User: What surface does this minibinder cover? Its target is a putative globin-like protein from an unclassified Bradyrhizobium.

Target: MLTADEIGHVRSSFDMVFARATEMTTTFYNRLFELAPECRSMFPADMDVLKRDFIATLAVLVGSLDQMTGLLASTDILGRNHARYGVQPAHYPVVGEALLWTLAKSLGPHWTHEVEQAWRKVYDIIAQRMIAIPAGAPRP

Starting binder: GKVFSLEEVMKKLEAEFEEKFPNFDPEDEEDVEKLKELLRKYIDFDELKNGPMVVQVDDLIVRLYRDKSGEVTLKVARFDN

A model of the two together, with the target as the first chain:
């Protein structure tokens, strides 16, 4: 599914964004709530812990891209956590749009066509897996 | 040796981090190396054979992984508000 070049694009671009994790996570949630204001009530008023958990989970996912079993396992954990907050399958296109917009803003000229396409592939894999997980149900 | 719950391990790590790193600089390679040695006391680096790990300590997010040579590499970012 992912080529070595695509994994490299995602990892190198993520390293750049990770150096400014506070800005990235703040931009992401601000954008998500702009696109889907109804989602705000699903999240706590104090977002600090959630922002830290978001970037930490994303870091693990990015580091697992060359090990499909580990990537799917990490995605299953993320999907179960999101389902507990009431996140629905209809939300994942908006979440993806917010993520890609945030990466584009953060990376500026480093957001090339190749980097964008690699991130779209990664997000499609993650979202398809999370959509398949019912709320509160464990997966084998 | 002592056996600690995960919560107790993290509390001890946080306390030792605050004691040893009053002015931690994630851009200082010496600080990052000292942090790696601190984390080695609390984290089984052999578990990195199963994939990357992320540790949150104080206001830091620490990525741990094995590079292609098999060495443990840290990438550290400060997460401030």
């Amino acid at each position: 599914m992912l080529t070595a070049d695509e994994i490299g694009h995602v990892r190198s671009s993520f390293d750049m964004v990770f150096a400014r994790a506070t800005e990235m996570t703040t931009t992401f949630y601000n954008r998500l709530f702009e696109l889907a204001p109804e989602c705000r009530s699903m999240f706590p008023a104090d977002m600090d812990v959630l922002k830290r958990d978001f970037i930490a989970t994303l870091a693990v996912l990015v580091g697992s891209l060359d090990q499909m079993t580990g990537l799917l396992a990490s995605t299953d954990i993320l999907g179960r956590n999101h389902a507990r907050y009431g996140v629905q399958p209809a939300h994942y296109p908006v979440v993806g749009e917010a993520l890609l917009w945030t990466l584009a803003k953060s990376l500026g000229p480093h957001w090339t066509h190749e980097v964008e396409q690699a991130w779209r592939k990664v997000y499609d894999i993650i979202a398809q897996r999370m959509i398949a997980i019912p709320a509160g149900a464990p997966r084998p | 040796g002592k056996v600690f719950s995960l919560e107790e391990v993290m509390k001890k790590l946080e306390a030792e981090f605050e004691e040893k790193f009053p002015n931690f600089d994630p851009e200082d390679e010496e600080d990052v190396e000292k942090l790696k040695e601190l984390l080695r006391k609390y984290i089984d680096f052999d578990e990195l054979k199963n994939g990357p790990m992320v540790v949150q300590v104080d206001d830091l997010i620490v990525r741990l992984y094995r590079d292609k040579s098999g060495e443990v590499t840290l990438k550290v970012a400060r997460f401030d508000n």

Model: It lays its strands and loops across a mostly helical face, where target Phe18, Ile55 and Ala56 offer hydrophobic surface beside charged Asp15 and Arg52. All structures and binding outcomes here are computed predictions, not measurements. Each mutant is a changed binder, compared with the parent, the best design so far.

User: Binder Val54 packs on target Ala56 and Val60, Asp59 grazes Arg52, Phe79 nestles among Thr22, Arg52, Ile55 and their neighbours, and Asp80 makes a backbone hydrogen bond to Thr22. Is p.Val54Glu with p.Asp59Glu, p.Phe79Glu and p.Asp80Asn an upgrade?

Model: No, it's a large predicted downgrade, with no reliable pose. Putting charges at two hydrophobic contacts probably makes burial costly.

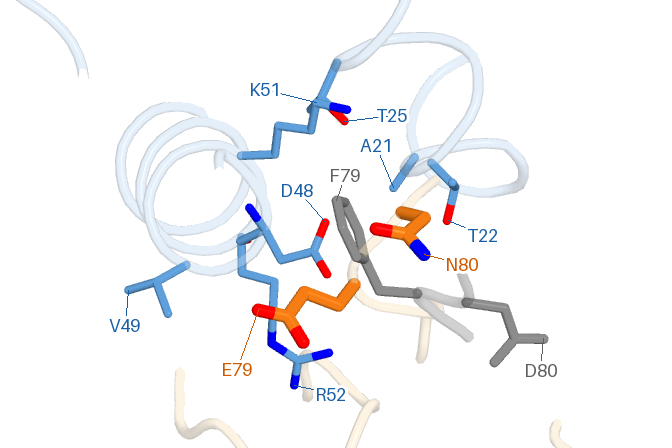
p.Phe79Glu and p.Asp80Asn overlaid on the parent's pose near target Thr22 and Arg52, with old side chains gray, new ones orange and target residues blue. Dashes in these pictures mark polar contacts in a single prediction; the text follows the consensus of the predictions, so the two can differ.

User: Verdict on p.Leu6Tyr, p.Val76Ile, p.Arg78Gln and p.Phe79Met? Besides Phe79's contacts, binder Val76 brushes target Phe18 and Arg78 brushes Thr22, while Leu6 has no lasting contact.

Model: Predicted to be beneficial, so this becomes the parent. Met79 occupies the same site, minus the contact with target Thr25 and the backbone bond to Arg52. Binder Gln56 and Ile61 now reach target Ala56, and Lys75 reaches Asp15. Flexible methionine may let the sheet settle closer, but no mutation is tested alone.

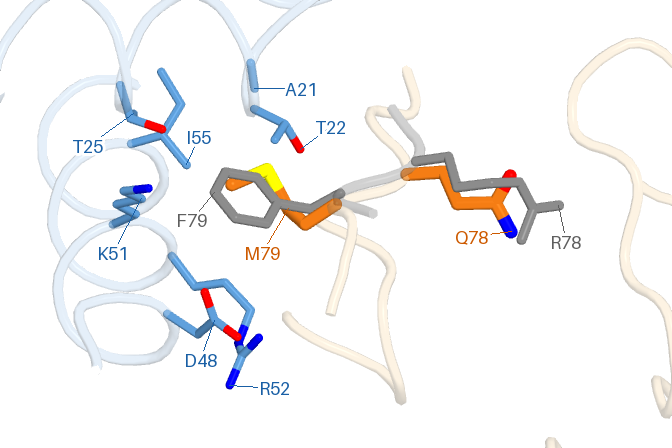
p.Phe79Met and p.Arg78Gln with target Ala21, Thr22, Lys51, Arg52 and Ile55.

User: Binder Asp59 now has no lasting contact, and Ile61 rests on target Phe18 and Ala56. Following p.Asp59Asn and p.Ile61Val, how does binding compare?

Model: It is predicted to bind better, and both carry forward. Val61 adds target Arg52 and Ile55 to its contacts, Asn59 grazes Arg52, and binder Gln56 hydrogen-bonds to target Asp53. The smaller valine may allow a snugger fit, though the pair shares the credit.

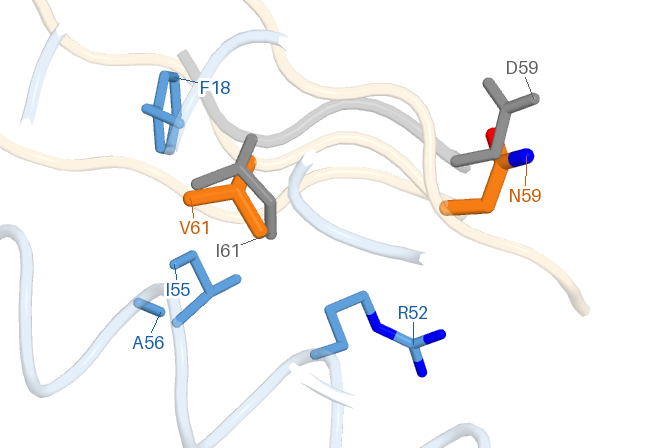
p.Ile61Val and p.Asp59Asn with target Phe18, Arg52, Ile55 and Ala56.

User: What verdict would you give p.Gly1Ser, p.Asn50Lys and p.Tyr65Glu? Only Asn50 engages the target, through a backbone hydrogen bond to Gln67.

Model: Favourable; predicted binding goes up, making this the parent. Lys50 keeps that bond, while Glu65 sits near the like charge of target Asp15. The contacts don't explain the gain.

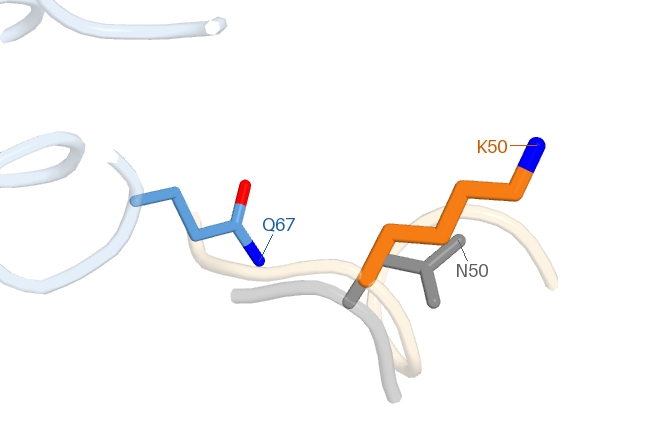
p.Asn50Lys with target Gln67.

User: Binder Val54 lies on target Ala56, Ala59 and Val60. Arg63 forms a salt bridge with Asp15 and packs on Phe14, Phe18 and Ala59, and Ala77 also touches Phe18. Do p.Val54Ile, p.Arg63Gln and p.Ala77Glu reduce binding?

Model: Yes, sharply in the prediction, which finds no dependable pose. Glutamine cannot form the salt bridge, and glutamate likely sits poorly against an aromatic ring.

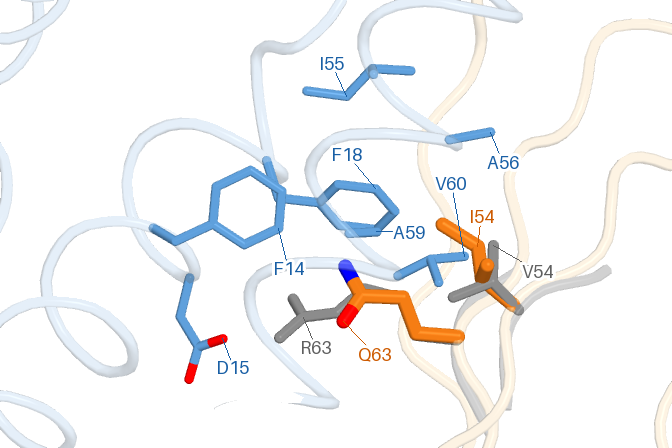
p.Val54Ile and p.Arg63Gln overlaid on the parent's pose near target Asp15, Phe18 and Val60.

User: Binder Lys50 bonds to target Gln67, Gln56 bonds to Asp53 and touches Ala56, and Lys75 pairs with Asp15 while lying on Phe18. True or false: with p.Lys50Glu, p.Gln56Arg and p.Lys75Glu, it binds less tightly.

Model: True, predicted binding is far weaker, and the pose is uncertain. Glu75 would turn attraction to target Asp15 into repulsion, one plausible cause.

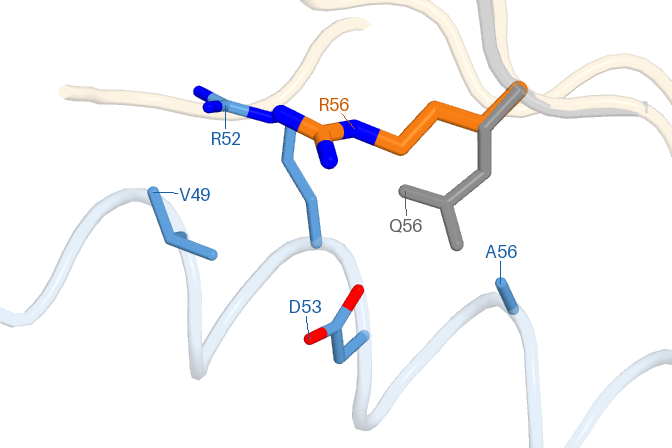
p.Gln56Arg overlaid on the parent's pose near target Arg52, Asp53 and Ala56.

User: Is p.Glu47Ala with p.Asp58Ser an upgrade? Binder Glu47 has no regular partner, and Asp58 skims target Arg52.

Model: No, it's a predicted sideways move, so the parent stays. Ser58 still skims target Arg52, suggesting that the acid adds little.

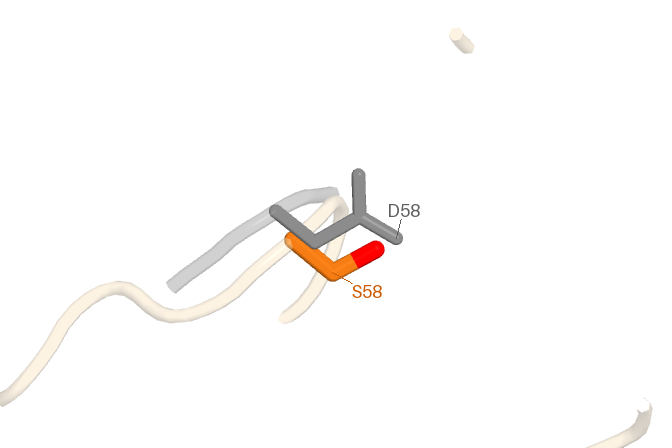
p.Asp58Ser, with no target residue near enough to draw.

User: Verdict on p.Arg40Asp and p.Asp46Glu, at binder helix positions without sustained target contact?

Model: Detrimental, by prediction. Neither new residue engages the target, so the contacts offer no explanation.

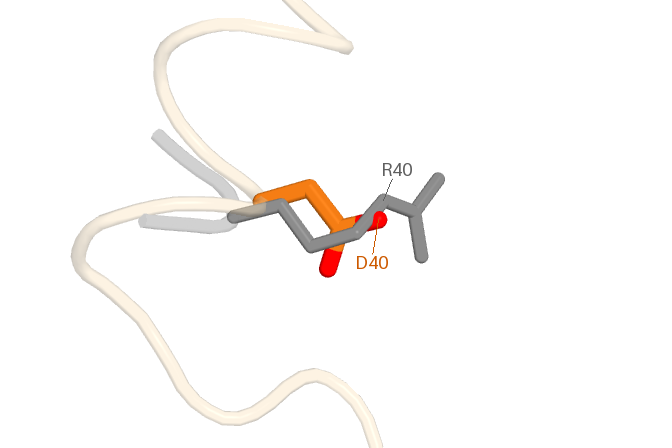
p.Arg40Asp, with no target residue in range.

User: Binder Pro52 rests on target Gly63, Gln56 bonds to Asp53, and Arg63 and Glu65 flank Asp15. How does binding compare after p.Pro52Gln, p.Gln56Leu, p.Arg63Glu and p.Glu65Lys?

Model: It is expected to bind far worse. Glu63 faces target Asp15 with a like charge, Leu56 loses the bond to Asp53, and Lys65 finds no partner. Binder Lys50 also releases target Gln67. New bonds, from Gln52 to target Ala59's backbone and from Asp58 to target Arg52, apparently cannot offset the lost polar pairings.

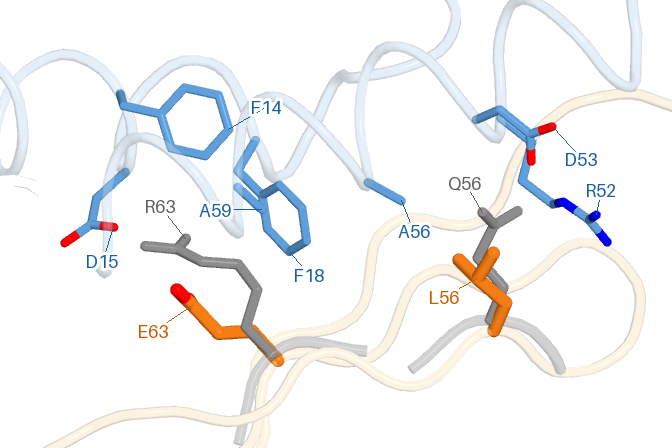
p.Arg63Glu and p.Gln56Leu with target Asp15, Phe18, Arg52 and Asp53.

User: How would you judge p.Leu35Phe with p.Glu47Ala? Neither original residue holds a target contact.

Model: Neutral; predicted binding is flat, and the parent stays. Both remain off the interface, which probably explains the tolerance.

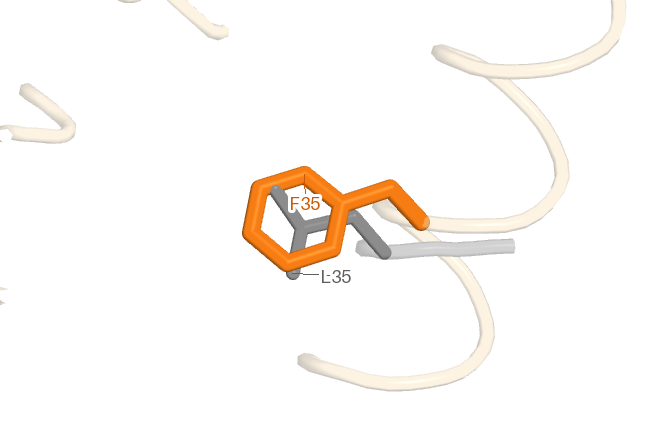
p.Leu35Phe, with no target residue nearby.

User: Binder Gln56 bonds to target Asp53, Asp58 skims Arg52, Ile76 brushes Phe18, and Met79 lies among Ala21, Thr22, Lys51, Arg52 and Ile55. Do p.Gln56Ile, p.Asp58Pro, p.Ile76Thr and p.Met79Ile reduce binding?

Model: Yes, predicted binding falls steeply. Ile56 cannot bond to target Asp53, and Ile79 trades target Thr22 and Ile55 for Asp48, although binder Gln78 gains a backbone bond to Thr22. Branched isoleucine may lack methionine's reach, and proline could distort its loop.

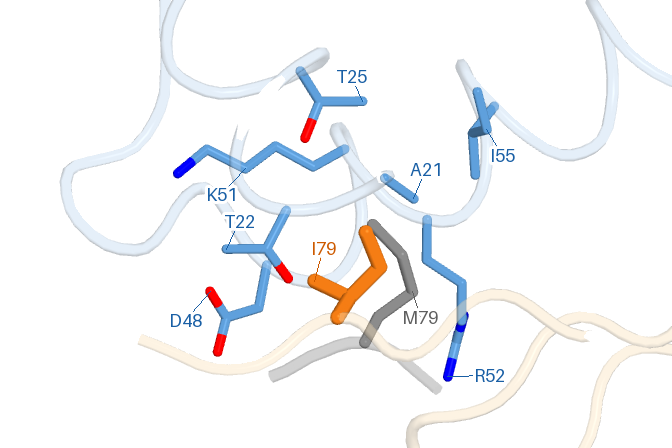
p.Met79Ile with target Thr22, Asp48, Arg52 and Ile55.

User: Binder Arg63 and Lys75 both pair with target Asp15, and Met79 reaches Ile55. True or false: p.Arg63Lys, p.Lys75Arg and p.Met79Tyr weaken binding.

Model: True, and greatly so in the prediction. Both salt bridges survive, and Tyr79 adds a hydrogen bond to target Thr25, but Lys63 no longer packs on target Phe14 or Ala59. Arginine's broad tip may matter beyond its charge, or tyrosine may fit less well.

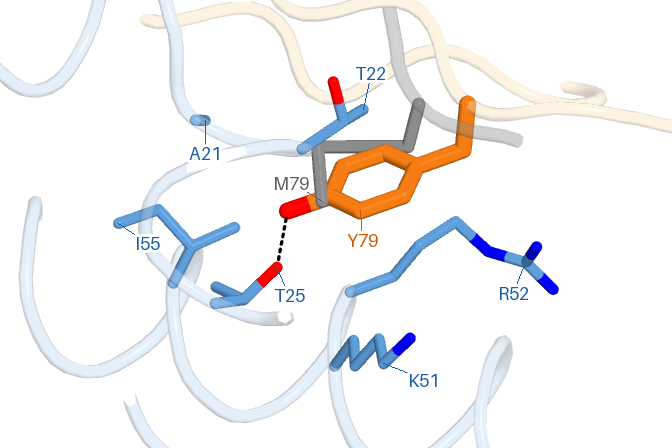
p.Met79Tyr with target Thr22, Thr25, Arg52 and Ile55.

User: Is p.Asp58Leu with p.Lys75Arg an upgrade? Binder Asp58 skims target Arg52, and Lys75 contacts Asp15 and Phe18.

Model: No, it's a predicted downgrade. Both positions keep their contacts, and binder Glu65 is no longer close to target Asp15, so the contacts leave the loss unexplained.

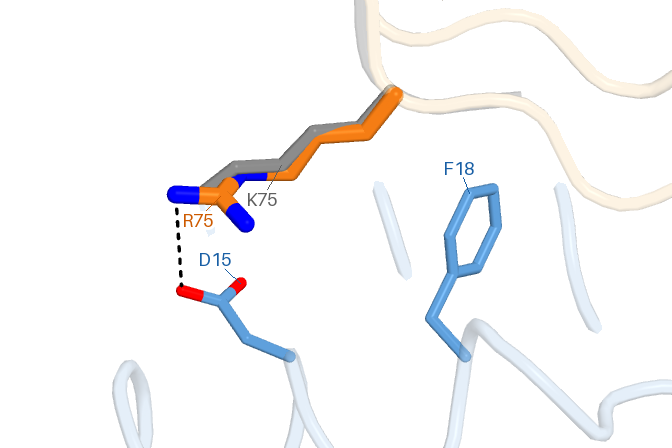
p.Lys75Arg with target Asp15 and Phe18.

User: Verdict on p.Gln56Tyr, p.Arg63Ala and p.Ala77Phe? The originals contact target Asp53, Asp15 and Phe18, respectively.

Model: Strongly detrimental in the prediction, with no trustworthy pose. Alanine removes a salt bridge and its accompanying packing, while the new rings may crowd the interface.

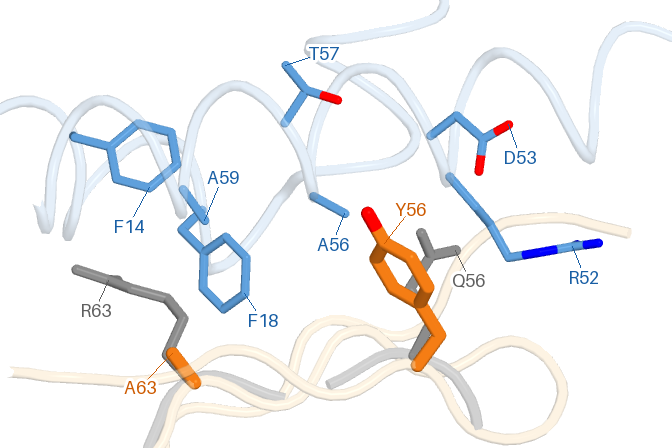
p.Gln56Tyr and p.Arg63Ala overlaid on the parent's pose near target Phe14, Phe18 and Asp53.

User: Binder Lys75 pairs with target Asp15, and Ile76 brushes Phe18. How does binding compare after p.Lys75Phe and p.Ile76Trp?

Model: It is predicted to bind far worse, without a convincing pose. Phenylalanine leaves target Asp15 short of a positive partner, and bulky tryptophan might disturb the binder's strand.

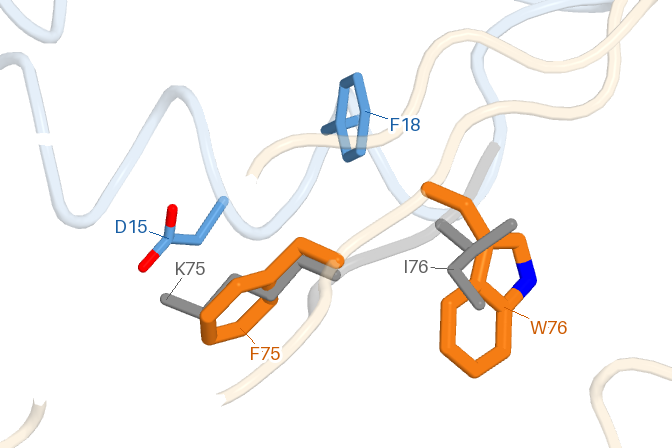
p.Lys75Phe and p.Ile76Trp overlaid on the parent's pose near target Asp15 and Phe18.

User: What is your verdict on p.Pro52Ser, p.Gln56Val, p.Asn59Gln and p.Val61Met? In order, the originals meet target Gly63, Asp53, Arg52 (lightly) and the patch around Phe18 and Ile55.

Model: Very unfavourable; predicted binding drops and the placement is unreliable. Valine cannot hydrogen-bond to target Asp53, and methionine may overfill the space at binder position 61.

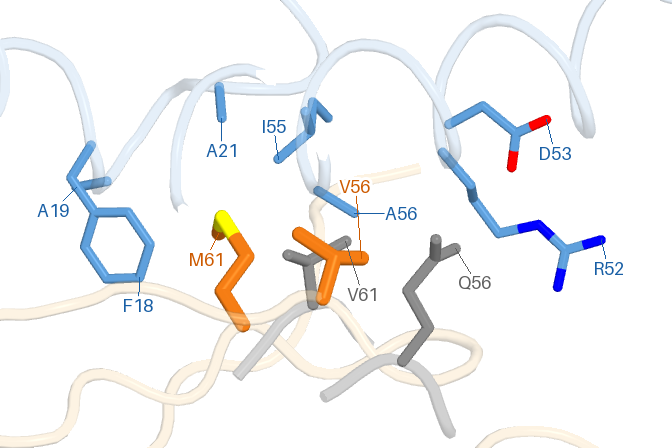
p.Val61Met and p.Gln56Val with target Phe18, Asp53, Ile55 and Ala56.

User: Binder Pro52 touches target Gly63, Gln56 bonds to Asp53, Ile76 brushes Phe18, and Ala77 packs on it. Do p.Pro52Lys, p.Gln56His, p.Ile76Glu and p.Ala77Glu reduce binding?

Model: Yes, the predicted loss is large, and no credible pose emerges. Acids beside target Phe18 probably suit that hydrophobic patch poorly, though the other mutations may contribute.

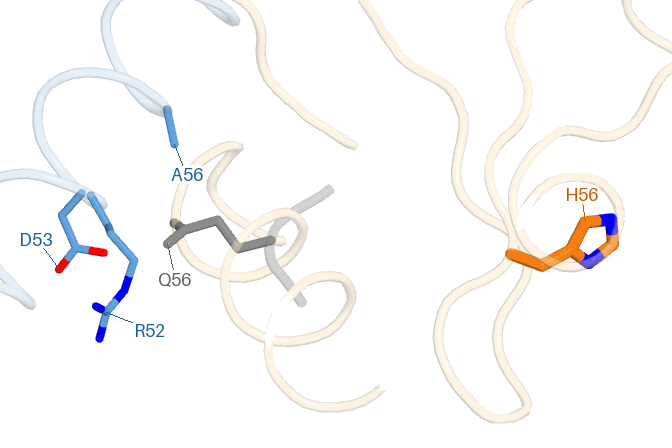
p.Gln56His overlaid on the parent's pose near target Arg52, Asp53 and Ala56.

User: Which design is best overall, and what does this target want?

Model: The best carries p.Gly1Ser, p.Leu6Tyr, p.Asn50Lys, p.Asp59Asn, p.Ile61Val, p.Tyr65Glu, p.Val76Ile, p.Arg78Gln and p.Phe79Met. It is predicted to bind far better than the starting binder, with a confidently modelled interface.

Final binder: SKVFSYEEVMKKLEAEFEEKFPNFDPEDEEDVEKLKELLRKYIDFDELKKGPMVVQVDNLVVRLERDKSGEVTLKIAQMDN

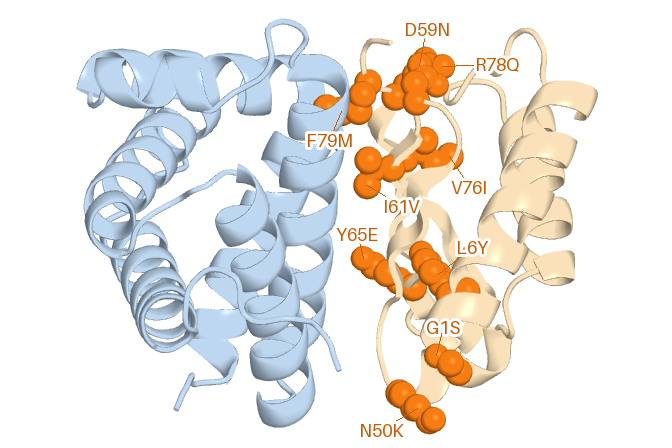
The final complex, with the target pale blue, the binder pale orange and side chains that differ from the start as orange spheres.

The predictions favor compact nonpolar residues on the target's hydrophobic face: binder Val61 and Ala77 against Phe18, Val54 against Ala56, Ala59 and Val60, and Pro52 against Gly63. Flexible binder Met79 suits the site between target Ala21 and Ile55. Among polar contacts, they favor binder Arg63 and Lys75 pairing with target Asp15 while covering Phe18, and Gln56 bonding to target Asp53. At the edges, binder Lys50 and Asp80 make backbone bonds with target Gln67 and Arg52.

Since mutations come in groups, individual preferences remain inferences. The predictions argue against acids at binder positions 54, 63, 75, 77 and 79, extra bulk at 61 and 77, and replacing Gln56. Even exchanging arginine and lysine at 63 and 75 appears only in mutants predicted to bind less well.